Researcher: The target is the beta-subunit of bacterial integration host factor: MTKSELIDAIAGRGELTKARAELVVNCVFDAMTQALQRNEGIEIRGFGSFTVRPYKPYSGRNPRTGQPVPVPAKRLPFFKVGKELKELVNASRAYAISGDDDDEDEDDEESDDE

The starting minibinder is: EEPPSNSVIIDAEKGLIRIGGRIIRFSKEFLKPFISALRKAFIEFEKSTDDDDDDDLDERQALFLVFFLLAAQ

Folding the sequences together gives this model.
Amino acid sequence: MTKSELIDAIAGRGELTKARAELVVNCVFDAMTQALQRNEGIEIRGFGSFTVRPYKPYSGRNPRTGQPVPVPAKRLPFFKVGKELKELVNASRAYAISGDDDDEDEDDEESDDE
Amino acid sequence: EEPPSNSVIIDAEKGLIRIGGRIIRFSKEFLKPFISALRKAFIEFEKSTDDDDDDDLDERQALFLVFFLLAAQ
Repeated sequence: MTKSELIDAIAGRGELTKARAELVVNCVFDAMTQALQRNEGIEIRGFGSFTVRPYKPYSGRNPRTGQPVPVPAKRLPFFKVGKELKELVNASRAYAISGDDDDEDEDDEESDDE
Repeated sequence: EEPPSNSVIIDAEKGLIRIGGRIIRFSKEFLKPFISALRKAFIEFEKSTDDDDDDDLDERQALFLVFFLLAAQ
């Protein structure tokens, strides 16, 4: 999927001109790219979050010899799927027996008082 | 019970995007299709990488980020 295809989809669904949809899409992607370049996080409600994490050096193991192998520090961006999207993906897999030993321990329970 | 502070927060329910200390307001009719398109793109990416060599879910999510940035090009 290209940026142009995304712009067209948003314009058709959001009742916007293509030019306004393009401005919004460009603004959002530029902000996200700049945040990742600064090692800052992105949170998209209803979708997930993107973070850049330093992986600290550690000793791995060579699976053939069992000897420790040092792994140097590095930075990798990664995306954490939000709960709603995770459930959509698992349902579309259908096949995953699903783990249900998951986690009830996600973020804090919040009250319904809002 | 505030979420952690992030540099960019996109909230379609409130119709806004927060970038650092700036808030850019959009209508909900703008942001909801954007979020829906992102979800669709992720599901398509998952299908296309269905049977990778996969012992690394984190690495697969990092590949999604690369795919996502390519779509931004």

How does it sit?

Modeller: Binder V8 and I10 pair their backbones with the target strand around G41 and E43. The binder's first helix sets F34 against target L6, V28 and F29, and F42 against F47, F79, V81, L85 and V89. Its second helix covers target F50, P77 and F79. All structures and outcomes here are computed, with no experiment behind them.

Researcher: Is predicted binding stronger or weaker with P33A and L65A?

Modeller: Stronger, so this candidate becomes the parent sequence. Binder A33 adds target I10, while A65 trades target L36 for F78. Binder Q61 gains a backbone hydrogen bond with target F79, suggesting that a smaller residue at 65 lets the helix settle, though neither change is isolated.

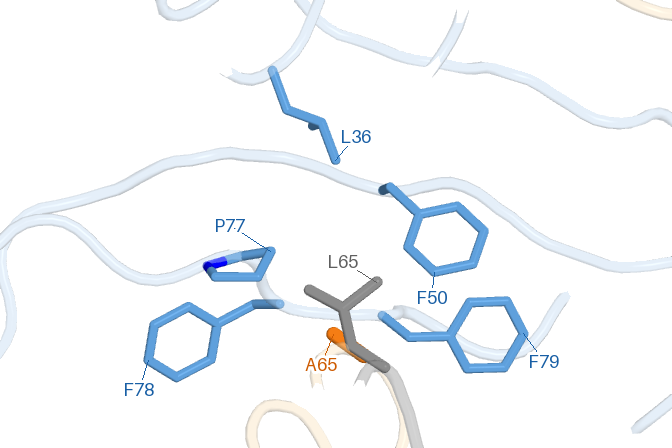
L65A near target L36, F50, P77 and F78, with the old side chain gray, the new one orange and target residues blue. Only one of the repeated predictions is pictured each time, with dashes for its possible hydrogen bonds; the description keeps to bonds found in a majority of the models.

Researcher: Verdict on R25P, D58E, Q61N and A71M?

Modeller: Predicted neutral, so the parent stays. Binder E58 reaches target F78, N61 still bonds to F79's backbone, and M71 swaps a backbone bond with target K3 for contact with M1 and T2. Position 25 stays off the interface.

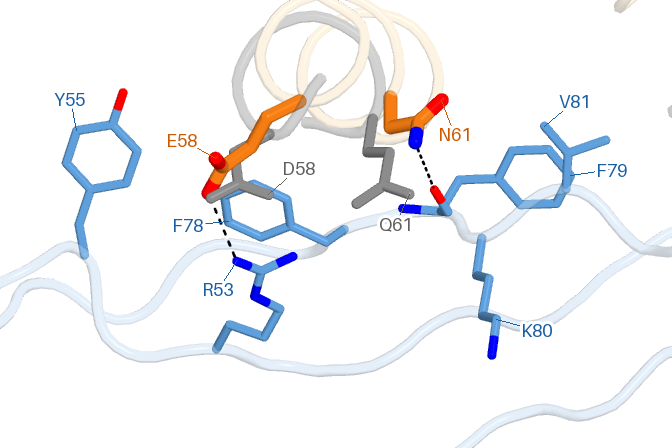
Q61N and D58E near target Y55, F78 and F79.

Researcher: What affinity change is expected from Q61N and F68L?

Modeller: None to speak of. Binder L68 keeps target F50 but loses F29 and M32, so those contacts of the larger ring appear dispensable.

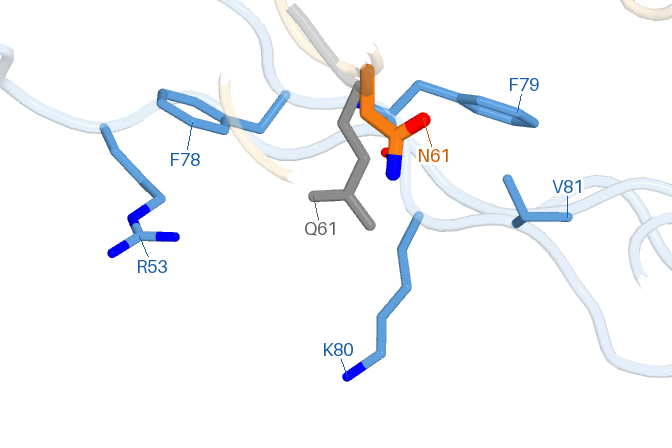
Q61N near target F78 and F79.

Researcher: Tell me whether N6A, Q61N, A62I and F68L together gain or lose affinity.

Modeller: Neither, in the prediction. Binder A6 adds target I42, and the bulkier I62 adds Y55 and L76, but this wider packing brings no net benefit.

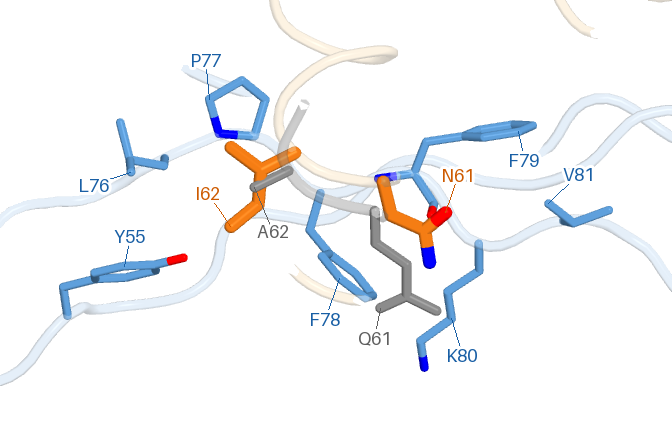
Q61N and A62I near target Y55, L76, F78 and F79.

Researcher: Would E2N and N6A compromise the binder's hold?

Modeller: Unlikely; the modelled hold stays the same. Binder position 2 makes no lasting contact, and alanine at 6 lies against target G41 as asparagine does.

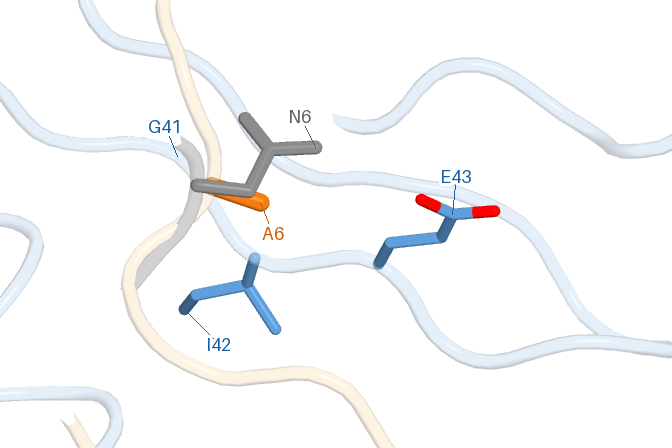
N6A near target G41, I42 and E43.

Researcher: If I drop the candidate with S7E, I10A, F34V and D56F, do I miss a better binder?

Modeller: No, predicted binding declines. Binder A10 preserves the strand pairing, but E7 loses its backbone bond with target G41, and V34 loses target L6, V28 and F29. Valine probably underfills that hydrophobic patch, though the blame may be shared.

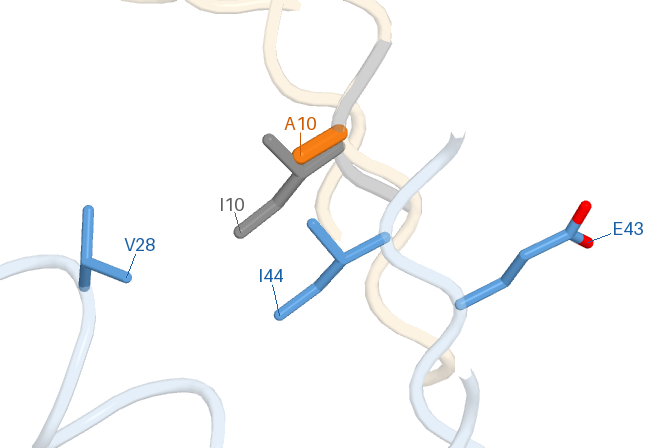
I10A near target V28, E43 and I44.

Researcher: Stronger or weaker with I35M, D58F, F64L and A65Y?

Modeller: Weaker, as modelled. Binder M35 and F58 find new contacts, but L64 only grazes the target and Y65 loses target F50 and F78. Binder Q61's backbone bond with target F79 disappears, so tyrosine may be propping the helix away.

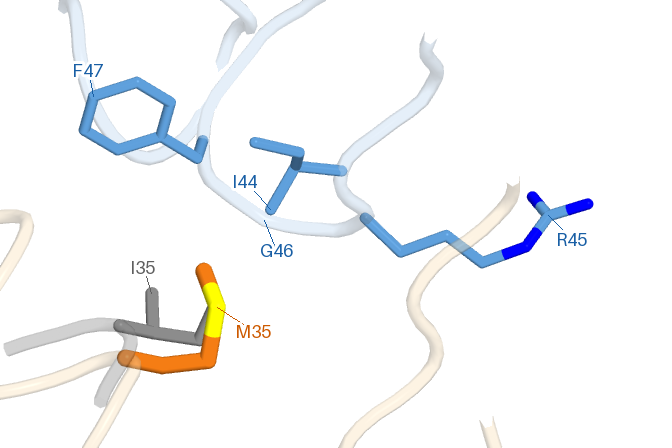
I35M near target I44 and F47.

Researcher: Your verdict on I10V and F68L?

Modeller: Computed as neutral. Binder V10 keeps its backbone bonds with target E43 and R45, which need no particular side chain, and L68 gives up only target M32.

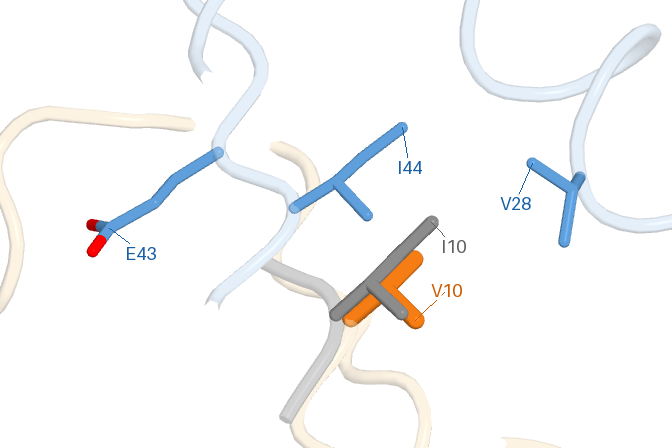
I10V near target V28, E43 and I44.

Researcher: What is the expected affinity change for I17V and A33D?

Modeller: Essentially none. Binder position 17 only brushes target V28 either way. Binder D33 forms a salt bridge with target R13 but loses I10, and the two may cancel.

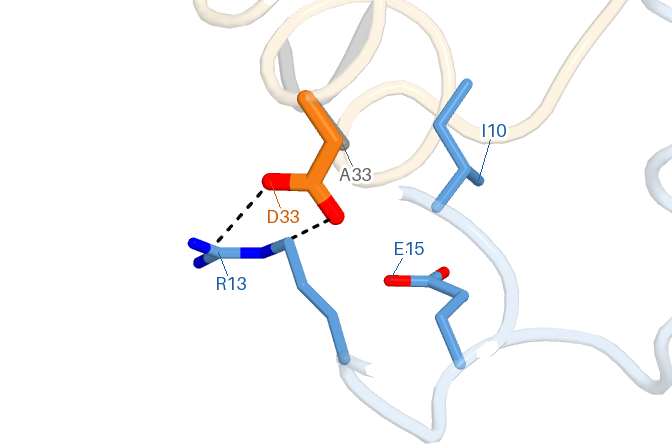
A33D near target I10 and R13.

Researcher: Do F42Y and A71M gain or lose affinity?

Modeller: They gain predicted affinity, giving a new parent. Binder Y42 keeps phenylalanine's hydrophobic partners, and M71 again trades the bond with target K3 for M1 and T2. A71M also appears in a neutral candidate, which hints at the tyrosine, but the contacts don't explain the gain.

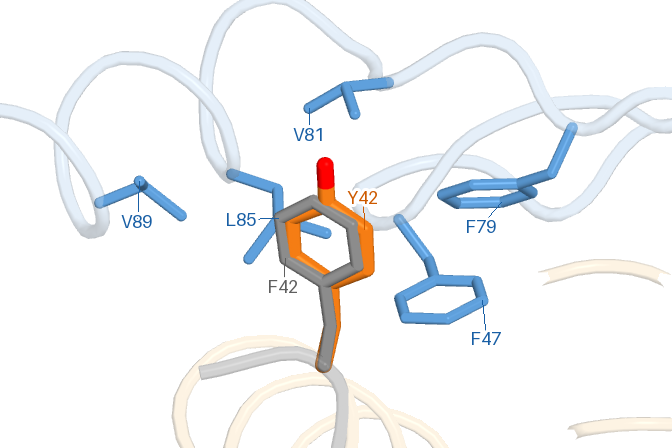
F42Y near target F47, F79, V81, L85 and V89.

Researcher: Would F34H and Q61R loosen the hold?

Modeller: Yes, severely in the prediction, and the binder shifts. Its H34 leaves target I10, V28 and F29 for M1 and L6, while R61 loses the hydrogen bonds to target R53 and F79. Polar histidine probably suits the greasy patch poorly, and arginine may be repelled by R53.

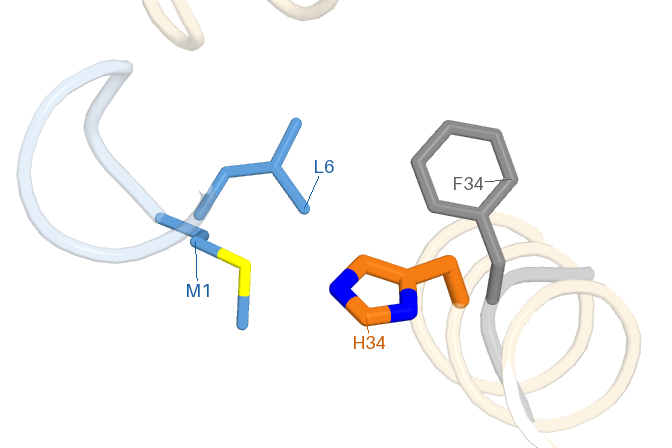
F34H near target M1 and L6, with the old binder laid onto the new pose.

Researcher: Would dropping the candidate with I9L, K40V, Q61E and L69Y cost me a better binder?

Modeller: No, predicted binding is about the same. Binder E61 keeps the backbone bond with target F79 and swaps R53 for a salt bridge with K80. Binder L9 adds target R45, V40 hardly engages, and Y69 exchanges target L36 and P77 for T33.

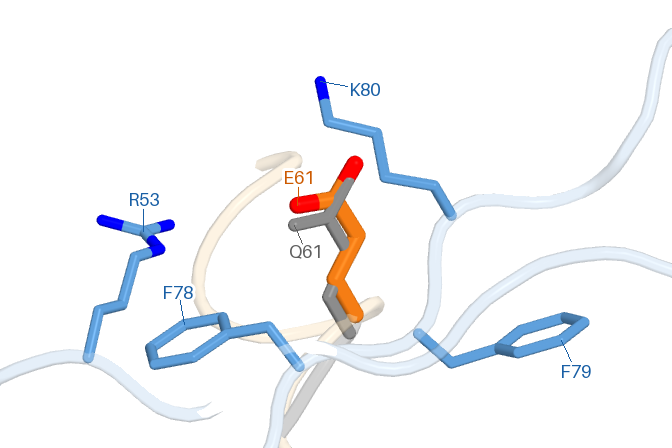
Q61E near target R53, F79 and K80.

Researcher: Is binding stronger or weaker with I10V and L57D?

Modeller: Neither; it is modelled as about equal. Binder V10 still rests on target I44, and position 57 has no lasting target partner.

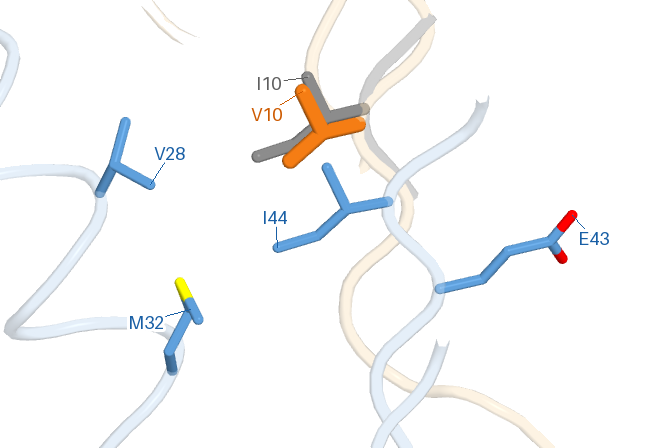
I10V near target V28, E43 and I44.

Researcher: Verdict on E1S and F67Y?

Modeller: Predicted beneficial, and both enter the parent. Binder F67 only skims target M1, whereas Y67 hydrogen-bonds to its backbone and meets target P63. With binder position 1 off the interface, the new hydroxyl is the likelier cause.

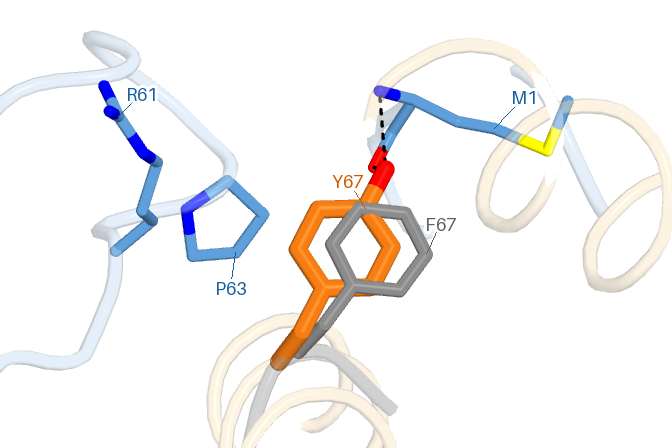
F67Y near target M1 and P63, with the old binder laid onto the new pose.

Researcher: What affinity change do you expect from D50E, L57D, D58E and F64V?

Modeller: A predicted increase, so all four carry forward. The longer binder E58 keeps the salt bridge with target R53 and adds F78. Binder V64 relinquishes target F47, which binder F68 takes up while leaving F29 and M32. Positions 50 and 57 make no steady contact, and no single change can claim the gain.

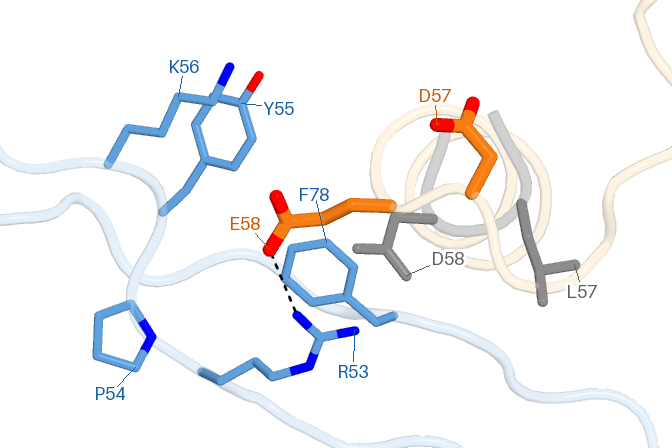
D58E and L57D near target R53, Y55 and F78.

Researcher: Do Y42Q and E44R gain or lose affinity?

Modeller: They lose a great deal of predicted affinity. Binder Q42 touches target F47 and F79 but loses V81, L85 and V89. Binder position 44 stays peripheral, so replacing a ring with a polar amide in this hydrophobic pocket is the probable cause.

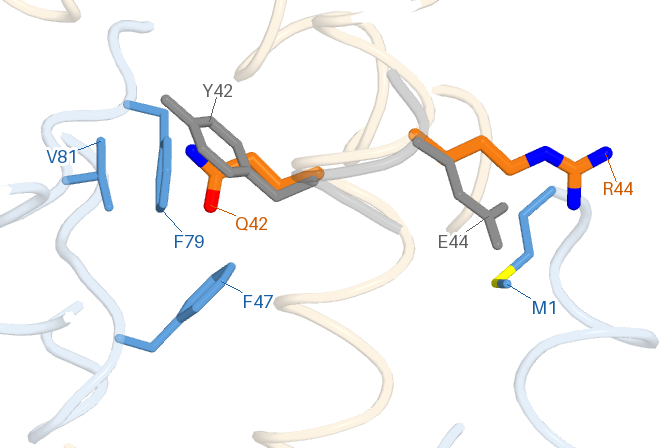
Y42Q and E44R near target M1, F47, F79 and V81, with the old binder laid onto the new pose.

Researcher: Would E2N, N6A, I10V and A37E compromise the hold?

Modeller: Unlikely; the modelled hold tightens, and all four stay. Binder A37 touches only target L6, whereas E37 also lies along A9 and I10 and forms a salt bridge with R13. Binder A6 adds target I42 and E43, and V10 adds V28. The other three changes appear in neutral candidates, pointing to A37E without proving it.

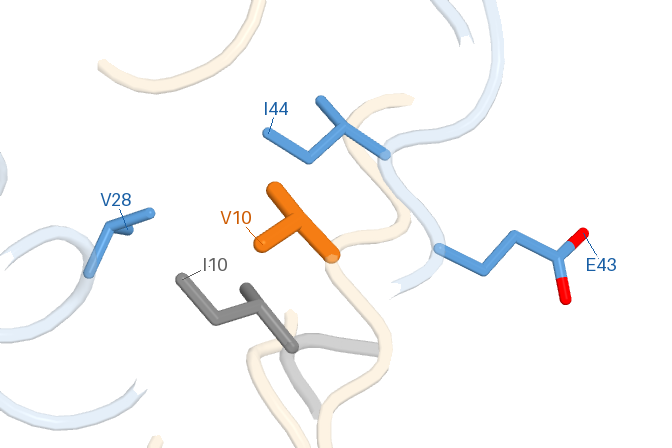
I10V near target V28, E43 and I44.

Researcher: Which design is best overall?

Modeller: That one, predicted to be far better than the start, with a confidently modelled interface: SNPPSASVIVDAEKGLIRIGGRIIRFSKEFLKAFISELRKAYIEFEKSTEDDDDDDDEERQALVAVYFLLMAQ

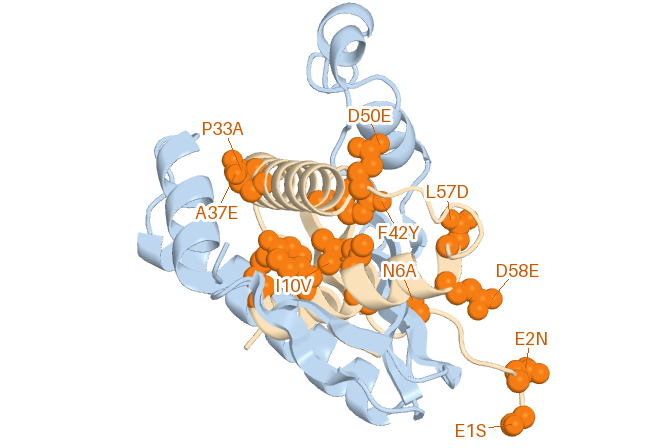
The final complex, with the target pale blue, the binder pale orange and side chains that differ from the start as orange spheres.

Researcher: What does this target want from a binder?

Modeller: The predictions favor two aromatic anchors on the binder's first helix: phenylalanine at 34 against target V28 and F29, and tyrosine or phenylalanine at 42 against target F79, V81, L85 and V89. They favor backbone pairing from binder 8 and 10 to the target strand, with isoleucine or valine at 10, and a small residue at 65, apparently letting binder 61 bond to target F79.

Around that core, they favor tyrosine at binder 67 for target M1's backbone, and glutamates at 37 and 58 for target R13 and R53. They disfavor small or polar replacements for the anchors, bulk at 65 and arginine at 61, though each of these lessons comes from changes made in combination.